A helical minibinder against bacterial peptide deformylase

The binder covered a surface of bacterial peptide deformylase where helices, strands and loops brought hydrophobic side chains together with histidines and several acidic residues. Its length was 75 residues. None of the binders described here was made or assayed, and all structures and effects on binding were computed.

Target sequence: MLANEKEAKAVALAQIRQFGDPVLKEESNQARVDDGLRQLAERMIRIMHQADGVGLAAPQIGILRKIIVFHVDGRDHVLINPQITWSSEEKSTQAEGCLSLANLACDVERWERIKVEGEDLDGNHKVYELEGLEARILQHEIDHLHGFMVINRTTREQRRELMARLREMQMP

Starting binder sequence: MNEEELREVFEELIEELAEVDLSFYIRAFRIRFLKLLEQLENGDDDDPDENEEFIEEFEGLFQEIRRFIERRRRQ

Backbone model:
């Protein structure tokens, strides 16, 4: 990673709300497609890229609207008012990090395959059928819209361990 | 397979991801890899069943990365 990229990443991470911020525990509001939402989506995509993330939800930058951005198949996507409308019986448990949970990872059980519906920035209905990592990314981002983080989805044991580590990192 | 060998395989796969324009996924896969390494380091070295389970998890991760690479190359 080049020095200028490290600086850009630090600037992007400074815009991202961290665990403990009340905004991350709130239910986000339905979003209406307008010029303001388009500008927000563009900002979210820039922050996601600069922070070297695979997804971002608006609450992570302090905005309680149901909009997520993510990267799938080499393209950036914006999904508004996303809803999981189908999920597989098959599940898997894998480690997840979060831009709002610095340098920590949790084991999280997710549905292996999902169907997600929502709107794009032009107001068109969108349907995504995803599996594996990409399905995990969207489940992760949609959780943020409902006030959930990976630490809310992991085991009680891992949560206690991670809370202890977070306390150490915040001690003066 | 030991930690050094696991790292070598992983870094080789990361290079392949970059070659097929899938660099965007590298961080997500690295998070999973590093978590598995942490689990392996904290495990009971004297429990061969536990160690085999950890190695299988690494192989599962590597297979998933290879499937992404293969899928991209077909496009």
């Amino acid at each position: 990673m080049l020095a200028n990229e490290k600086e850009a990443k630090a600037v992007a991470l400074a815009q991202i709300r961290q665990f403990g911020d009340p905004v991350l525990k709130e239910e986000s509001n339905q979003a209406r497609v307008d010029d303001g939402l388009r500008q927000l989506a563009e900002r979210m995509i820039r922050i996601m890229h600069q922070a070297d993330g695979v997804g971002l939800a608006a609450p992570q930058i302090g905005i309680l609207r149901k909009i997520i951005v993510f990267h799938v198949d080499g393209r950036d996507h914006v999904l508004i008012n996303p809803q999981i409308t189908w999920s597989s019986e098959e599940k898997s448990t894998q480690a997840e990090g979060c831009l709002s949970l610095a340098n920590l990872a949790c084991d999280v059980e997710r549905w292996e395959r999902i169907k997600v519906e929502g709107e794009d920035l032009d107001g068109n209905h969108k349907v995504y059928e995803l599996e594996g990592l990409e399905a995990r990314i969207l489940q992760h981002e949609i959780d943020h819209l409902h006030g959930f983080m990976v630490i809310n989805r992991t085991t009680r044991e891992q949560r206690r361990e991670l809370m202890a580590r977070l306390r150490e990192m915040q001690m003066p | 397979m030991n930690e050094e060998e696991l790292r070598e395989v992983f870094e080789e796969l990361i290079e392949e991801l970059a070659e097929v324009d899938l660099s965007f996924y590298i961080r997500a896969f690295r998070i999973r890899f590093l978590k598995l390494l942490e689990q392996l380091e904290n495990g009971d070295d004297d429990d061969p069943d536990e160690n085999e389970e950890f190695i299988e998890e690494f192989e599962g991760l590597f297979q998933e990365i290879r499937r992404f690479i293969e899928r991209r190359r077909r496009q």

In the starting model, the binder's second and third helices formed the interface. Binder residues Y25, A28, F29 and F68 gathered around target L133, while binder R71 formed salt bridges with target D73 and E134. Each mutant was made from the best design so far and compared with it.

1. F24H with R32F, both in helix 2, gave a predicted loss of binding. Binder F24 had rested against target M48, H49, G53, V54 and H71, and binder R32 had hydrogen-bonded to target Q94. Histidine is more polar than phenylalanine, and a phenyl ring cannot replace arginine's hydrogen bond, but the mutant could not be placed reliably, leaving the cause open.

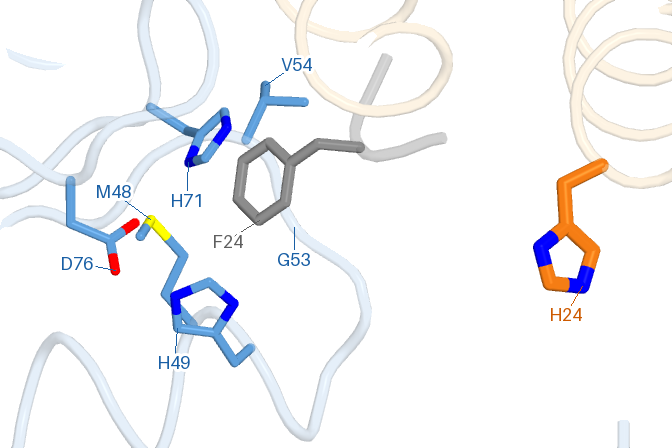
F24H overlaid on the earlier pose, with the old side chain gray, the new one orange, and target M48, H49, G53, V54, H71 and D76 blue. The close-ups each come from a single predicted structure, whose polar contacts are dashed; the text goes by what most predictions agree on, which may be fewer bonds.

2. With E57R and R71K in helix 3, predicted affinity rose sharply. The contacts did not explain this well: binder position 57 had no consistent partner before or after, and K71 only grazed target D73 where arginine had made salt bridges. Binder R32 added packing against target A95. Exchanging glutamate for arginine may have suited the acidic surface. Both edits were carried forward.

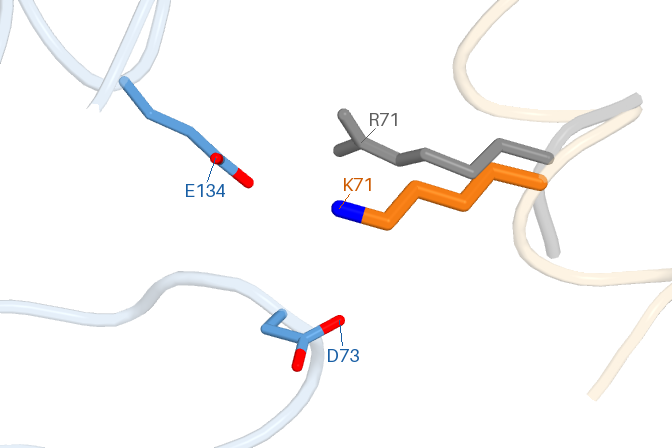
R71K beside target D73 and E134.

3. Y25F and Q75I made predicted binding far weaker. Binder Y25, in helix 2, had packed against target L133 and E134 and hydrogen-bonded to E134 and the D73 backbone, whereas the binder's terminal Q75 had merely brushed D73. Phenylalanine keeps the ring but lacks the hydroxyl, which suggested a need for that polar group, although Q75I could have contributed.

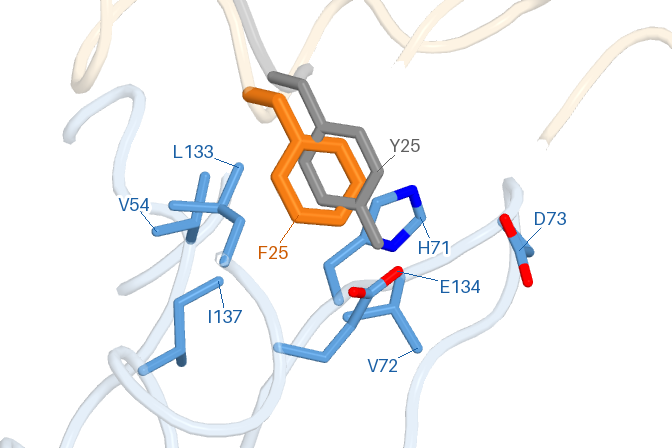
Y25F among target V54, H71, V72, D73, L133 and E134.

4. The mutant carrying R27F and E64L greatly underperformed in silico. Binder R27, in helix 2, had made only glancing contact with target D52 and L99, but E64, in helix 3, had hydrogen-bonded to the target L133 backbone. Leucine's side chain cannot make that bond, which may be partly why no dependable binding arrangement emerged.

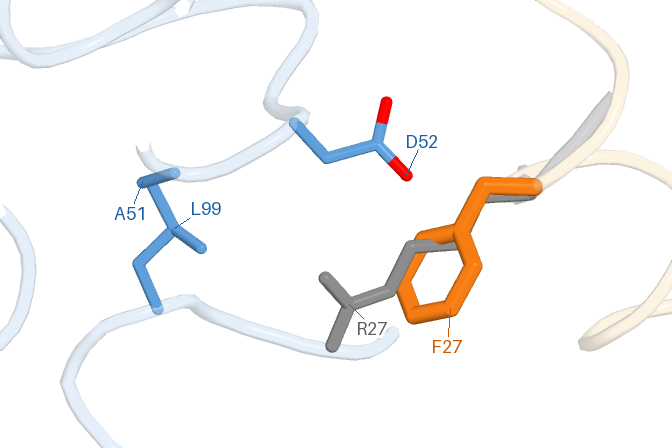
R27F overlaid on the earlier pose, near target A51, D52 and L99.

5. F68P and K71Y brought a large predicted loss. Binder F68 had covered target L133 and E134, and binder K71 had lain at the edge of target D73. Proline probably distorted helix 3 as well as removing the ring, while tyrosine withdrew a positive charge from an acidic neighbourhood.

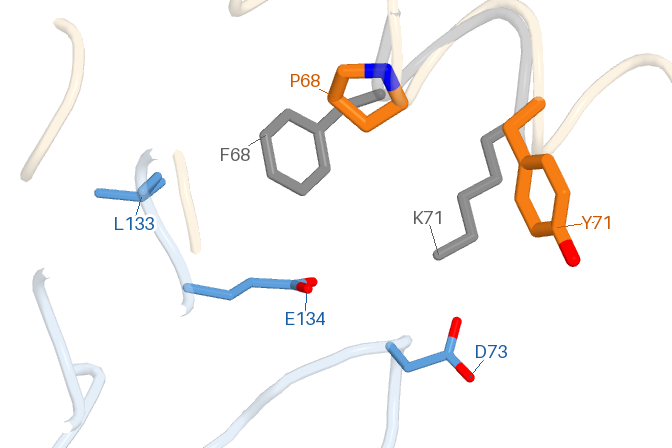
F68P and K71Y overlaid on the earlier pose, with target D73, L133 and E134.

6. After Y25N and I31N, predicted affinity fell steeply. Asparagine can form hydrogen bonds, but was probably too short to reach target D73 and E134 as binder Y25 had. At binder position 31, it put a polar group where isoleucine had lain against the methyl group or backbone of target A95.

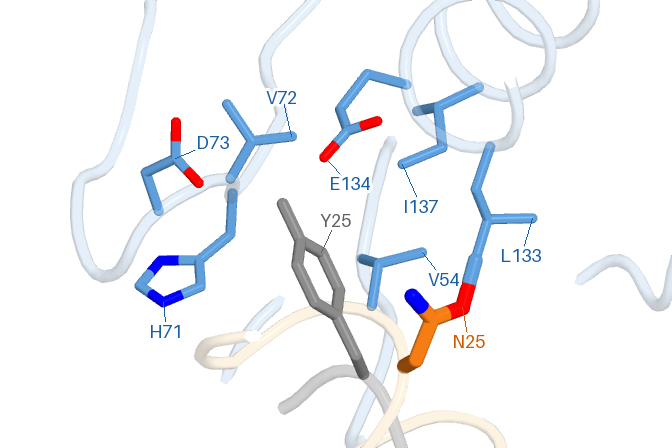
Y25N with target V54, H71, V72, D73, L133 and E134.

7. Combining F24L with R32D left predicted binding much weaker. Binder F24 had contacted target H71 and G74, and binder R32 had engaged target Q94 and A95. Leucine lacks the flat aromatic face, and aspartate is both shorter than arginine and opposite in charge, plausibly a poor match for this acidic site.

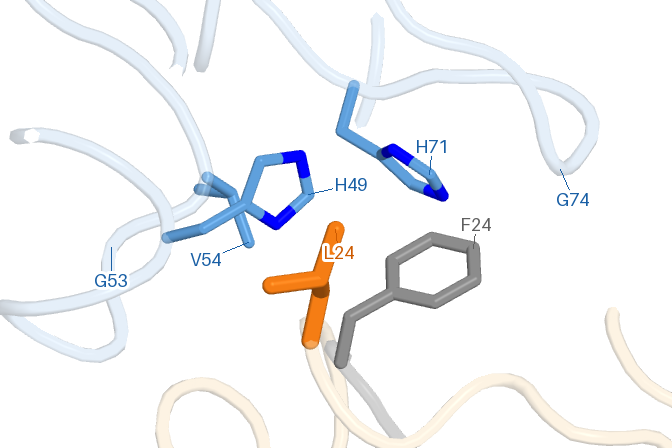
F24L overlaid on the earlier pose, near target H49, G53, V54, H71 and G74.

8. R32W together with I55R produced a large predicted loss. Tryptophan replaced the binder arginine that had hydrogen-bonded to target Q94. Binder I55, in helix 3, had no lasting contact with the target, so a charge there may have disturbed the binder's own packing. The pair alone did not separate these effects.

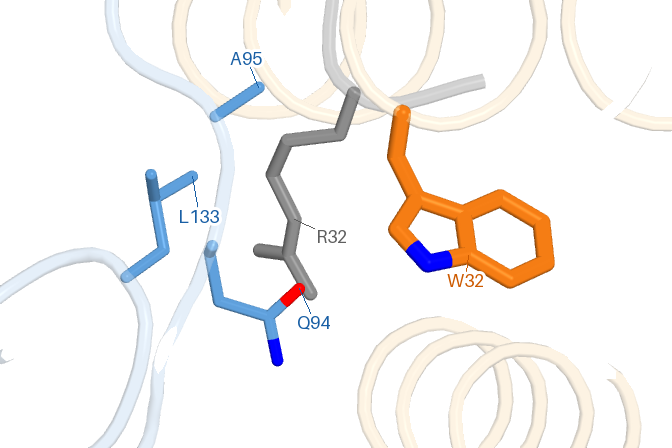
R32W overlaid on the earlier pose, beside target Q94, A95 and L133.

9. The F24L and F29W mutant underperformed in silico by a wide margin. Binder F29 had sat against target L133, where the larger indole may not have fitted. However, F24L again removed the ring next to target H71 and G74, so neither edit could be singled out.

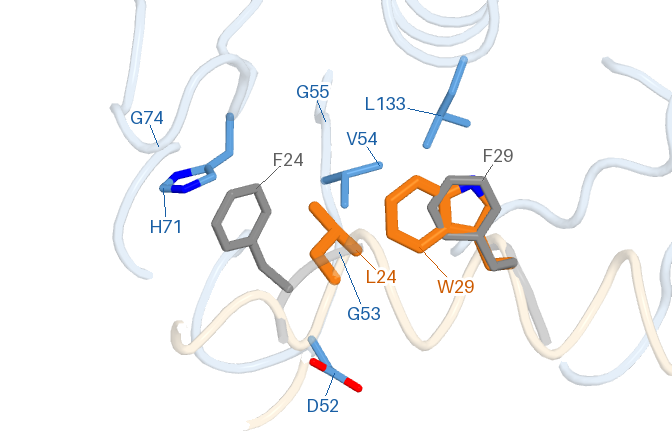
F24L and F29W overlaid on the earlier pose, with target V54, H71, G74 and L133.

10. Y25A paired with I31N caused a steep fall in predicted affinity. Alanine offered neither the ring that had met target L133 nor the hydroxyl for bonding near D73 and E134. Because I31N also changed the binder's contact with target A95, both parts of helix 2 may have lost their hold.

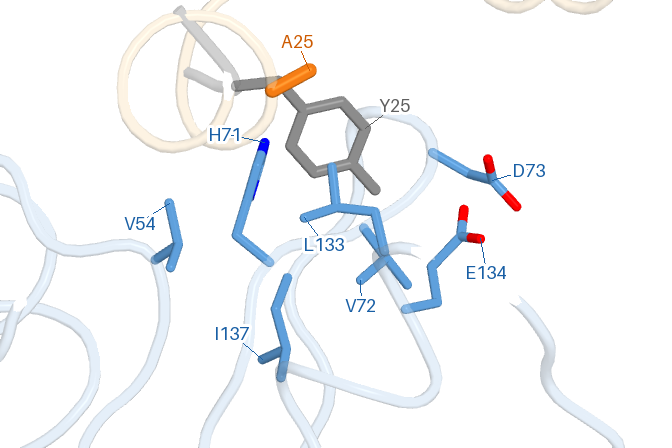
Y25A among target V54, H71, V72, D73, L133 and E134.

11. F24K and R32W yielded a predicted gain. Binder K24 stayed against target H71 and added a hydrogen bond to H49, consistent with lysine's long carbon chain and polar tip. Binder W32 kept the packing against target Q94 without the hydrogen bond. Elsewhere, binder Y25 shifted its packing from target L133 to H71, while binder E64 and R67 settled against target L133 and E131, respectively. Tolerance of W32 here pointed to I55R as the likelier problem in mutant 8. Both edits were kept.

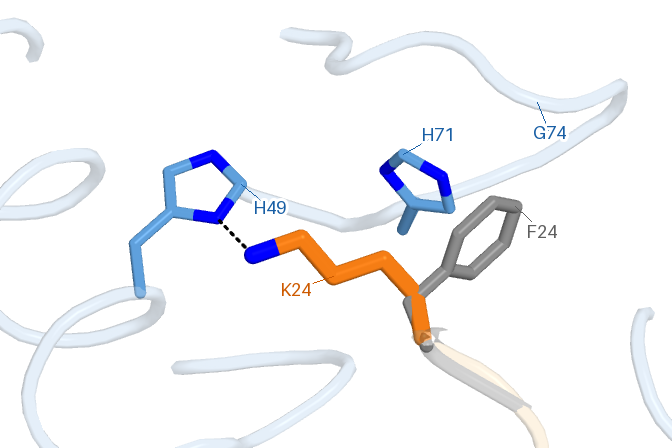
F24K beside target H49, H71 and G74.

12. With L61A and F68Q in helix 3, predicted binding was far weaker. Glutamine replaced the binder ring that had lain over target L133 and E134. Binder L61 had no regular target partner, and shortening it may have loosened the helical bundle. The modelled complex was too uncertain to distinguish these possibilities.

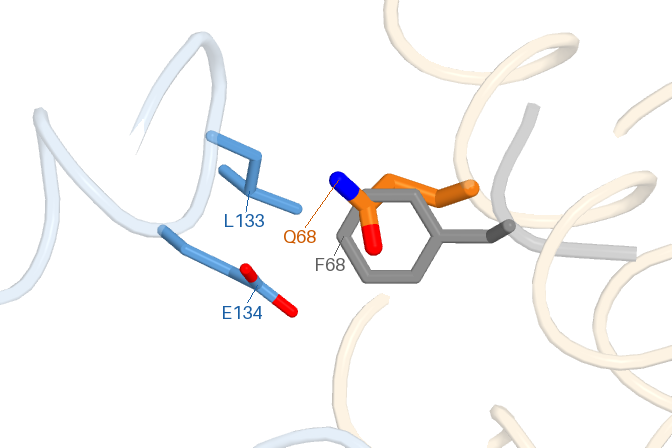
F68Q next to target L133 and E134.

13. Y25F with A28K led to a large predicted loss. Binder Y25 had been hydrogen-bonding to target E134 and the backbone of H71 and D73, which a phenyl ring cannot do. Binder A28 had just reached target L133, and a long, charged lysine probably fitted that hydrophobic spot poorly.

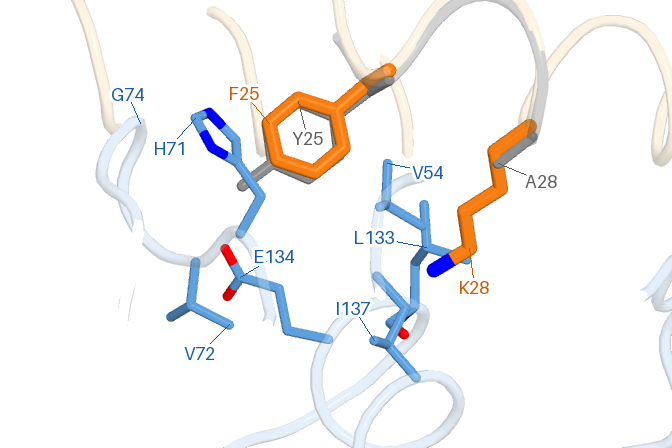
Y25F and A28K overlaid on the earlier pose, with target V54, H71, V72, L133 and E134.

14. I31V and E64Q lowered predicted affinity greatly. Binder I31 had by then packed against target G97, and binder E64 had both touched target L133 and bonded to its backbone. Valine has less reach and glutamine is a weaker hydrogen-bond acceptor, so either conservative edit may have upset a close fit.

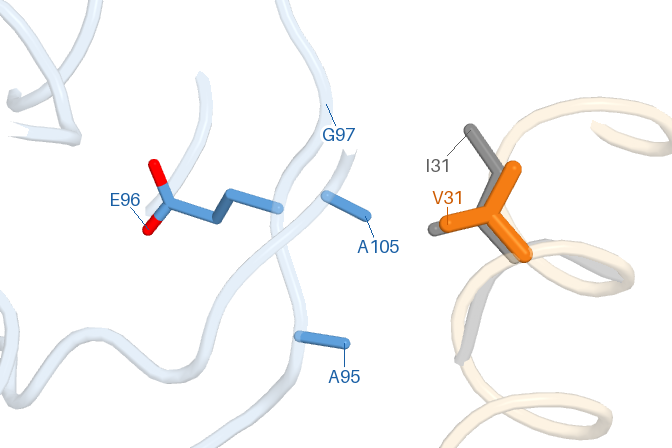
I31V overlaid on the earlier pose, near target A95, E96, G97 and A105.

15. The mutant with Y25N and K35N heavily underperformed in silico. Binder K35, in helix 2, had lain against target A95, and binder Y25 had linked target H71, D73 and E134. Asparagine is shorter than either and less favourable in helices, so lost reach and a less stable helix were both plausible.

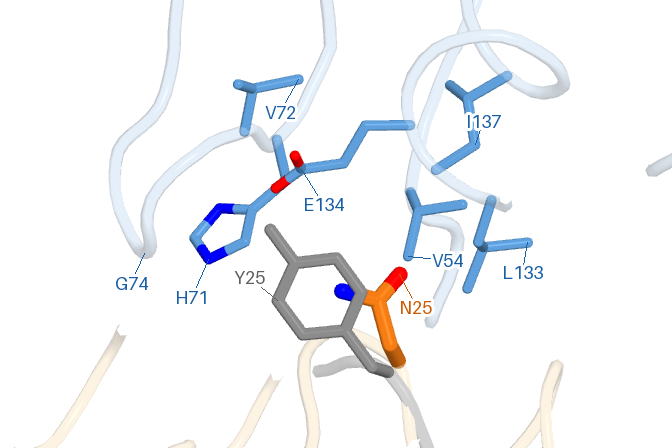
Y25N with target V54, H71, V72, G74, L133 and E134.

16. K35R and R67H weakened predicted binding. Binder R35 kept its contact with target A95 and gained packing and a salt bridge with D107. In helix 3, however, binder H67 scarcely reached target E131, where arginine had packed and formed a salt bridge, and binder Y25 lost its bond to the target D73 backbone. These losses apparently outweighed the new ion pair.

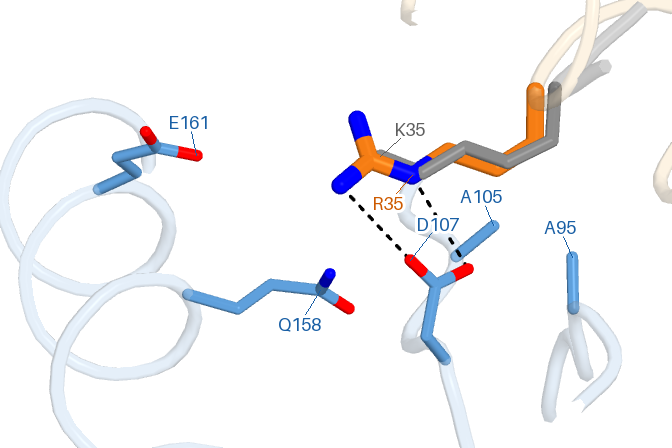
K35R among target A95, A105, D107, Q158 and E161.

17. The A28V and F68Q mutant outperformed the best design so far in silico. Binder V28 packed against target V54, a hydrophobic pairing in place of alanine's faint contact with L133. Binder Q68 traded aromatic packing for a hydrogen bond to target E134. Binder Y25 moved its packing from target H71 to V72 and L133 and lost its E134 bond, while binder E64 came near the like-charged E134. Tolerance of Q68 suggested that L61A had been the greater liability in mutant 12. Both edits were retained.

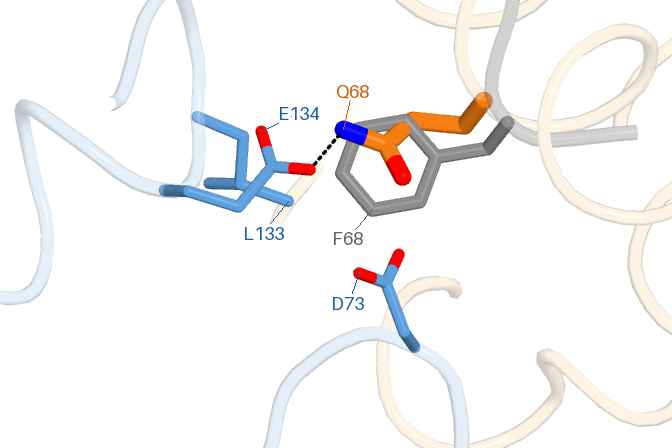
F68Q beside target D73, L133 and E134.

Mutant 17 was the best design overall. It carried F24K, A28V, R32W, E57R, F68Q and R71K, had a confidently modelled interface, and was predicted to bind far more strongly than the starting design.

Final binder sequence: MNEEELREVFEELIEELAEVDLSKYIRVFRIWFLKLLEQLENGDDDDPDENEEFIERFEGLFQEIRRQIEKRRRQ

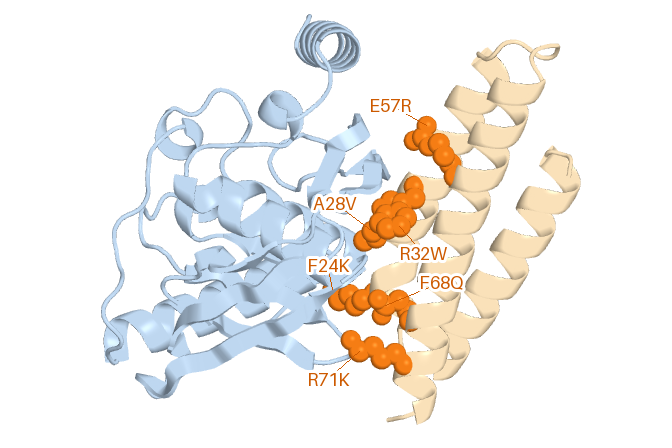
The final complex, with the target pale blue, the binder pale orange and side chains differing from the start as orange spheres.

The predictions favoured a hydrophobic centre with a polar, largely basic rim, although paired edits left individual contributions uncertain. At the centre, binder Y25, F29 and W32 met target L133, binder V28 met target V54, and binder I31 and W32 lay against target A95. Tyrosine at position 25 combined packing with a hydrogen bond to the target D73 backbone, and every mutant replacing it showed a large predicted loss.

At the rim, the favoured design used binder K24, E64 and Q68 to hydrogen-bond to target H49, the L133 backbone and E134, respectively. Long basic side chains answered the target's acids: binder R57 paired with target D107, R67 with E131 and E134, and K71 with D73 and E134. The predictions argued against shortening binder Y25, I31 or R67, neutralising E64, placing lysine at 28 or aspartate at 32, putting proline in helix 3, and disturbing I55 or L61, which probably supported the binder's fold.